User: A tyrosine sits near the end of a helix in this site, alongside a stretch of hydrophobic residues. The target is a BTB domain-containing protein from Caenorhabditis nigoni, possibly just one domain of it, and the binder is a 70-residue minibinder.

Target sequence: MLYGESAIDDSTVEGILHIGDMYATPMVVRKCEEFLLEKSKKSAKKLLEMVARYNLENLKQKCMSEIKTVADIQAVLPSNVEDLDHQILAELFKKSISLH

Starting binder: SSLEKRREKSFPKLFKKLEDYVKDGQIKKFKKEMKYIRDFIKLLDENDEEDKKIKKQFEKLVNKFKKYLQ

Predicted complex (target, then binder):
């Protein structure tokens, strides 16, 4: 059983995920993703940035399921679209077409 | 690939990099990484021998550079 799960909160999760991803501790990465799915107050834009950086497939699916309007798509776009991960951009494009 | 990245990055290499940050004067980077490791270590298993080694290595680094970690 992992000790100190309460240590994961919105202020610590990115640092913990950084170390866990970098040094091959998949249980820690999974715990961070569970927090992000269930308890995080981070914006959808921030969550999608973390999805791309750490390949968080379950979090990606949740974030995409919550994008229902053009305004939702606009809210997650970065100022420079070139900064957006290609897979996420493709999924947002598909959603924009289906909303038309 | 992420597998190749993991093989090249281990905790002994991370701790060596942190020592190099101090030697090179990159104290902000050192502090940032030490904070991340401190939070990460709270999730480690006290009964796992590899996790114990990681905690020991971290504590040695804290003691060695304590003046930078106020």
């Amino acid at each position: 059983m992992l000790y100190g799960e309460s240590a994961i909160d919105d202020s610590t999760v990115e640092g913990i995920l950084h170390i866990g991803d970098m040094y091959a501790t998949p249980m820690v990465v999974r715990k961070c993703e569970e927090f992000l799915l269930e308890k995080s107050k981070k914006s959808a834009k921030k969550l999608l940035e973390m999805v791309a950086r750490y390949n968080l497939e379950n979090l990606k699916q949740k974030c995409m399921s919550e994008i229902k309007t053009v305004a939702d798509i606009q809210a997650v776009l970065p100022s420079n679209v070139e900064d957006l991960d290609h897979q996420i951009l493709a999924e947002l494009f598909k959603k924009s077409i289906s909303l038309h | 690939s992420s597998l190749e990245k993991r093989r090249e990055k281990s905790f002994p290499k991370l701790f060596k990099k942190l020592e190099d940050y101090v030697k090179d004067g990159q104290i902000k980077k050192f502090k940032k990484e030490m904070k991340y490791i401190r939070d990460f270590i709270k999730l480690l298993d006290e009964n796992d021998e590899e996790d114990k080694k990681i905690k020991k290595q971290f504590e040695k680094l804290v003691n060695k550079f304590k003046k930078y970690l106020q």

How does the binder sit on it?

Model: All structures and binding effects here are computed predictions, with nothing measured. The binder's first helix meets that tyrosine, target Y23, while its second lies across target I16, I19 and V28. Each variant is compared with the reference, the best design so far.

User: What does F40E do, in the binder's second helix?

Model: F40E ranks far worse. The phenylalanine rests against target I19, G20, T25 and V28, whereas the glutamate variant has no reliable pose. This largely nonpolar patch probably suits a ring and offers a carboxylate little in return for shedding its water.

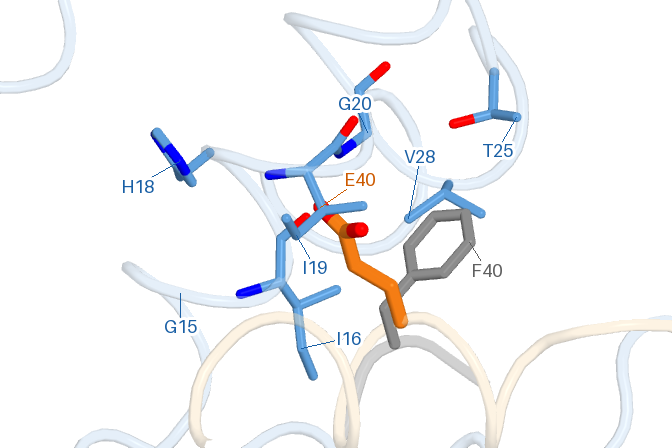
F40E laid onto the earlier design's pose near target I19, G20, T25 and V28, with the old side chain gray, the new one orange and target residues blue. Throughout, dashed lines are the polar contacts of just the one model drawn; some don't hold up in repeat predictions, and the text doesn't count them.

User: And E33Q, on the same helix?

Model: E33Q is predicted to bind worse. The glutamate forms a hydrogen bond with target H18; with glutamine, the model cannot place the binder confidently. The two are similar in shape, so the charge may help hold this starting arrangement.

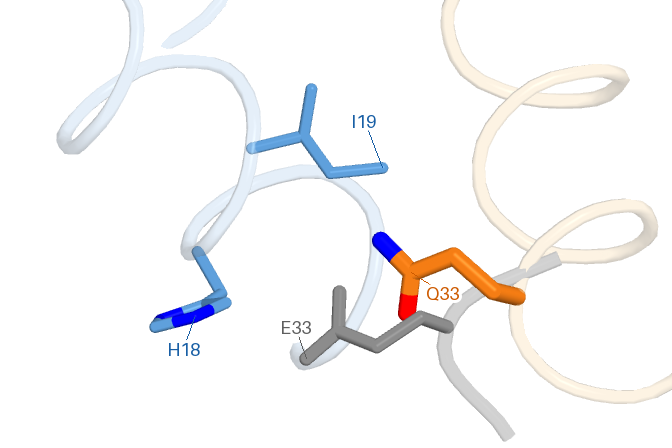
E33Q beside target H18 and I19.

User: What about K42M?

Model: K42M is inferior by the score. The lysine, late in the second helix, leans on target A7 in a loop, and methionine leaves the pose uncertain. A charged, water-friendly tip may be preferable here, though that contact alone doesn't explain the drop.

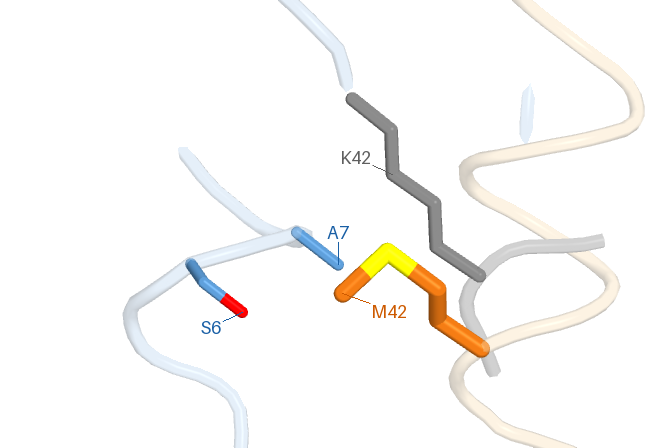
K42M beside target S6 and A7.

User: How does Q57H fare, in the third helix?

Model: Q57H ranks better and becomes the reference. The glutamine has no lasting contact with the target, and histidine only grazes target Y23, but the pose shifts. Binder R7 now lies against Y23 and forms hydrogen bonds to the target backbone at Y23 and A24. Meanwhile, binder F11 leaves target I19, and binder E33 and Y36 both leave target H18. The benefit may come from this reseating more than from the histidine's own contact.

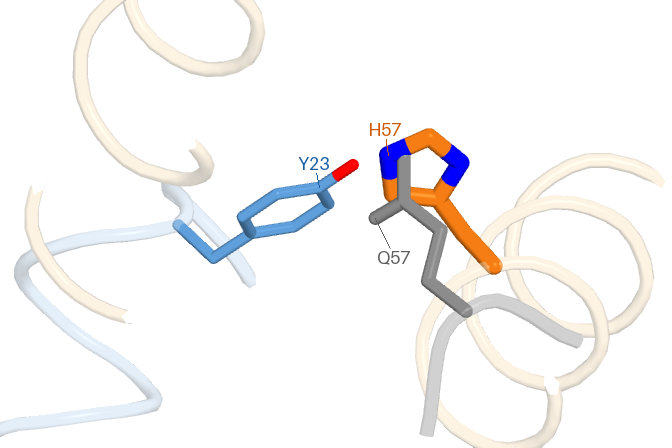
Q57H near target Y23, with the old binder laid onto the variant's pose.

User: What happens with K35E?

Model: K35E ranks about the same, so lysine stays. On the second helix, it just brushes target T12, and glutamate makes no consistent contact. There seems to be little here for a charge reversal to disturb.

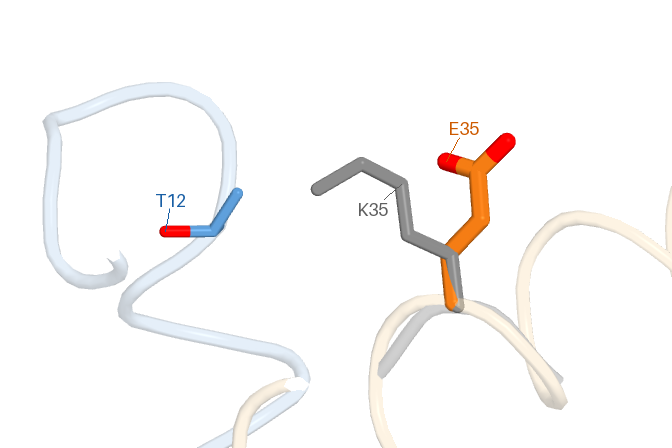
K35E near target T12.

User: And I37K, further along that helix?

Model: By the model, I37K is far less likely to bind. The isoleucine sits by target I19, and lysine yields no trustworthy pose. A charge is probably costly in these hydrophobic surroundings, and it might also disturb the packing of the binder's own helices.

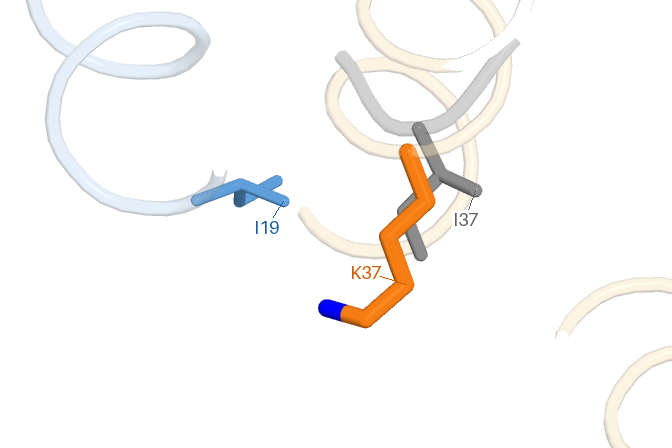
I37K beside target I19.

User: What does D39G change?

Model: D39G is predicted to bind far better and is carried forward with Q57H as the reference. The aspartate, in the second helix, presses against target A7 and I16, while glycine only skims I16. Binder L44 gains contact with target T25 and V28, and binder K35 with target T12; binder R6 loses target A24, and binder L43 loses target I16.

Glycine usually destabilizes a helix, but here removing a carboxylate from beside nonpolar side chains may let the binder settle more comfortably. This edit cannot separate the loss of charge from the loss of bulk.

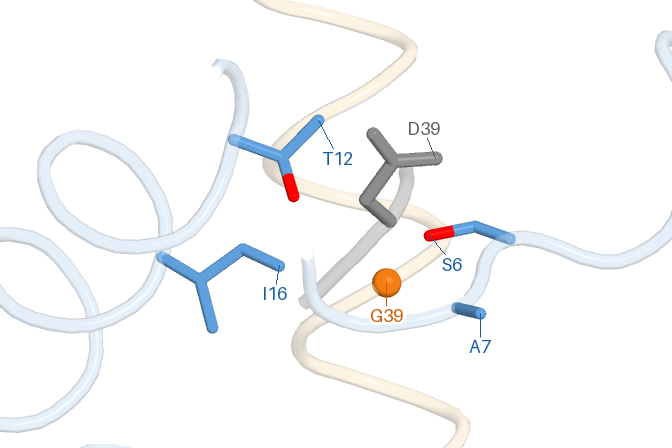
D39G among target S6, A7, T12 and I16.

User: How about F11S, in the first helix?

Model: F11S is level with the reference by the score and is not kept. The phenylalanine lies against target Y23, and its backbone forms a hydrogen bond to that residue. Serine retains the backbone bond and trades ring packing for a side-chain hydrogen bond. Binder R6 regains target A24, while the hydrogen bonds from binder R7 and S10 disappear. The exchanges may roughly cancel.

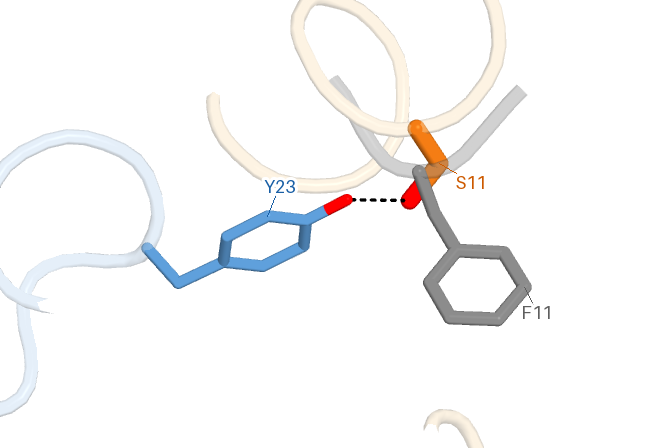
F11S beside target Y23.

User: What does K35E do now that the reference carries G39?

Model: K35E again leaves the ranking essentially unchanged and is set aside. This time both lysine and glutamate rest on target T12, and in the variant binder K32 gains a hydrogen bond to target S11. Either charge appears acceptable beside this polar loop.

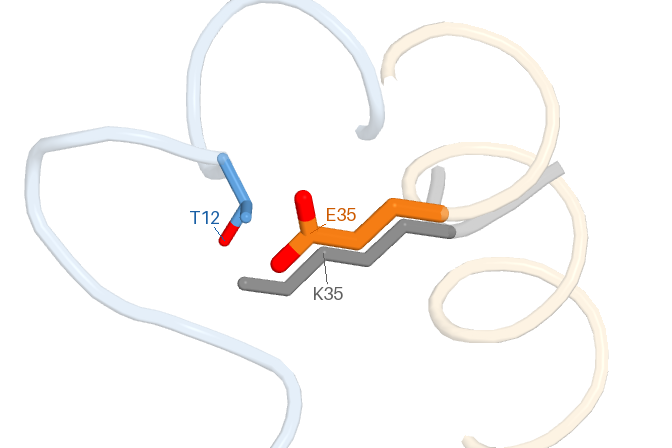
K35E in the G39 binder, beside target T12.

User: And S10A, in the first helix?

Model: S10A is predicted to bind about as well, and serine remains. Both residues nestle against target M22 and Y23 and form a backbone hydrogen bond to Y23; the variant also brings binder R6 onto target A24. The hydroxyl looks dispensable, as expected when the main chain makes the bond.

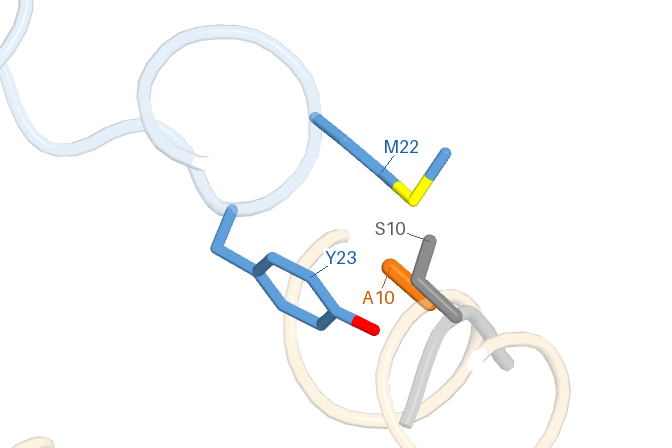
S10A beside target M22 and Y23.

User: What comes of R38K?

Model: R38K ties with the reference and is not adopted. Neither side chain at this second-helix position holds a contact with the target, and the positive charge is preserved, so little changes.

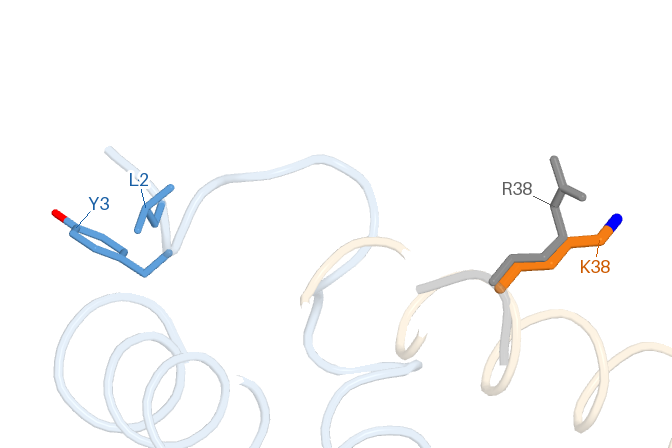
R38K with target L2 and Y3.

User: What about F11K?

Model: By the model, F11K is about as likely to bind, so F11 stays. Lysine still lies against target Y23, presumably through its hydrocarbon stem, but lacks the backbone hydrogen bond seen with phenylalanine. Together with the serine variant, this suggests that position 11 needs no aromatic ring.

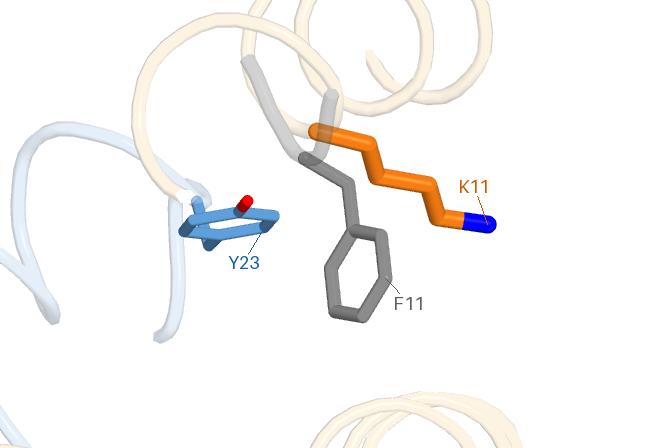
F11K beside target Y23.

User: How does D20S do?

Model: D20S makes no real difference to the ranking and is dropped. This first-helix position is away from the interface, where neither aspartate nor serine engages the target.

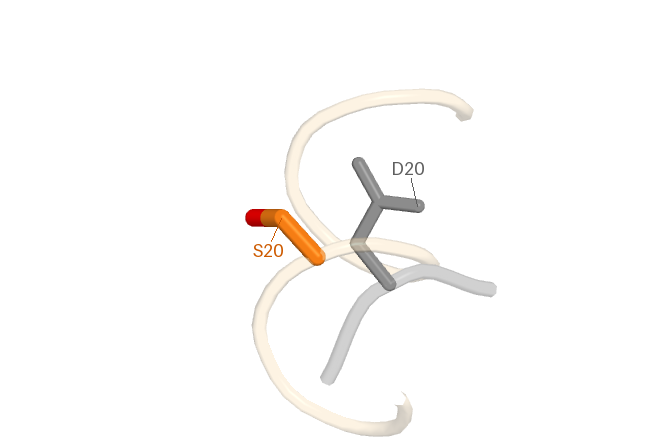
D20S, with no target residue close enough to be drawn.

User: And I37L?

Model: I37L comes out even by the score, leaving isoleucine in place. Leucine sits more fully against target I19, which isoleucine only grazes. Binder R6 gains target A24, and binder I54 gains target Y23. In exchange, binder L14 loses Y23, binder S10 loses its hydrogen bond to Y23, and binder F58 loses I19. Given the lysine result, hydrophobic character seems to matter more here than exact branching.

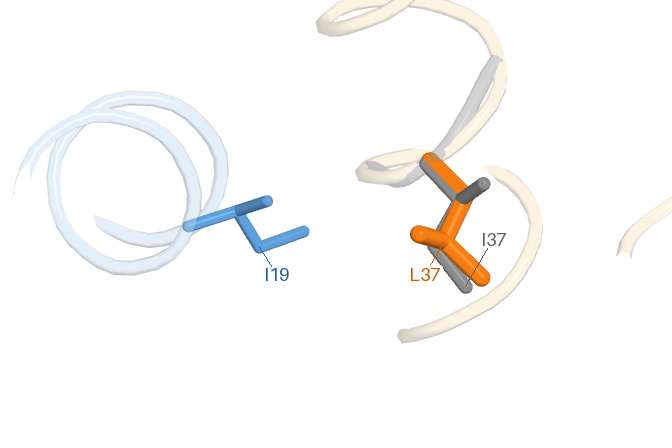
I37L beside target I19.

User: What does K42R do?

Model: K42R is predicted to bind much like the reference and is not retained. Lysine now just brushes target S6, and arginine brushes both S6 and A7, while binder I54 loses target T25. Arginine keeps the charge that methionine removes, which fits a preference for a charged tip, although the methionine variant comes from a different reference.

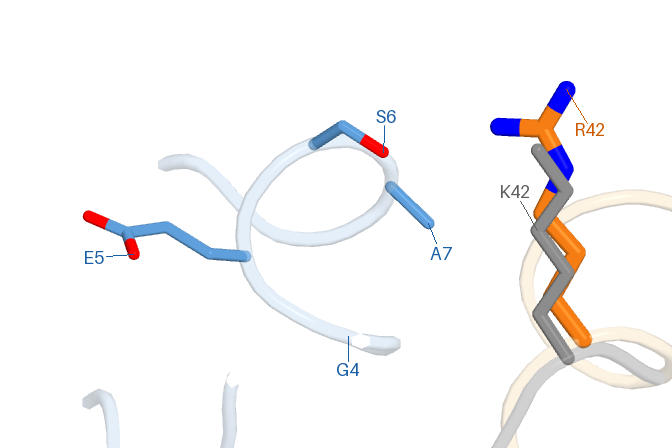
K42R near target G4, E5, S6 and A7.

User: How about L14V, in the first helix?

Model: L14V ranks alongside the reference, which keeps leucine. Both side chains reach target Y23, though with valine binder I54 loses target T25. A shorter hydrophobic group is apparently enough against the ring.

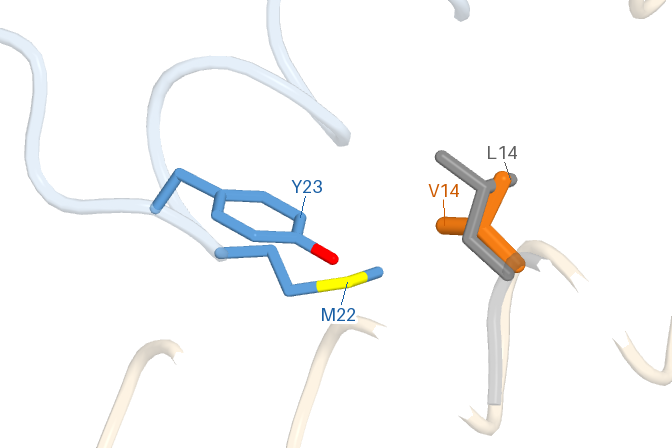
L14V beside target M22 and Y23.

User: And R7Q, on that same helix?

Model: R7Q is neither superior nor inferior by the score, and arginine stays. Glutamine gives up arginine's hydrogen bonds to the target backbone at Y23 and A24 and only grazes Y23, while binder S10 loses target M22. The contacts don't explain why this costs so little, and it cautions against crediting R7 with the gain from Q57H.

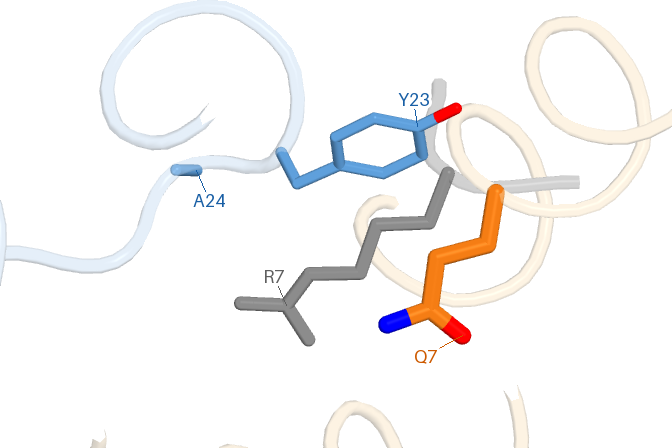
R7Q beside target Y23 and A24.

User: Which design comes out best overall?

Model: The one carrying Q57H and D39G. It ranks far better than the start, and its predicted interface is confident.

Final binder: SSLEKRREKSFPKLFKKLEDYVKDGQIKKFKKEMKYIRGFIKLLDENDEEDKKIKKHFEKLVNKFKKYLQ

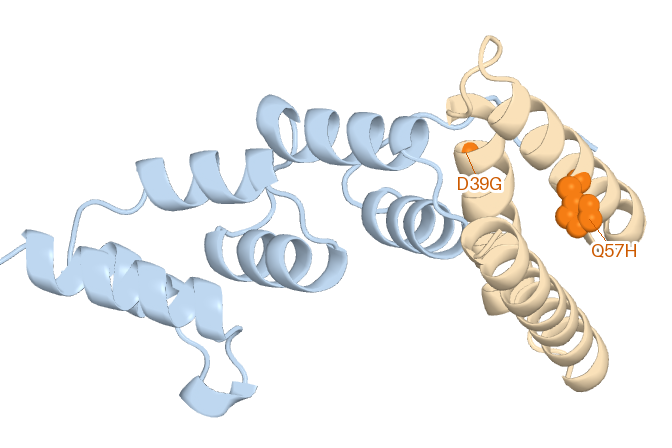
The whole final complex, with the target pale blue, the binder pale orange and the side chains that differ from the start as orange spheres.

User: What does this target want from a binder?

Model: The predictions favor hydrophobic cover over target I19, G20, T25 and V28. Binder F40 sits at its center, supported by L43 on target I8, V28 and K31, L44 on T25 and V28, I54 on T25, and F58 on I19 and Y23. Binder Y36 extends the interface to target T12 and G15. Those supporting residues are never edited, so their roles rest on contacts alone.

Target Y23 is cradled by binder R7, S10, F11 and L14, each of which tolerates the single substitutions tried. The favored design also has histidine at binder position 57, near that ring, and glycine at 39, beside target I16. Either isoleucine or leucine serves at 37, lysine or arginine at 42, and either charge at 35.

The predictions chiefly argue against charge in or beside the hydrophobic patch: glutamate at binder position 40, lysine at 37 and, probably for a similar reason, aspartate at 39. In the starting pose they also disfavor neutralizing binder E33 or K42, although the E33 hydrogen bond is absent once the pose shifts.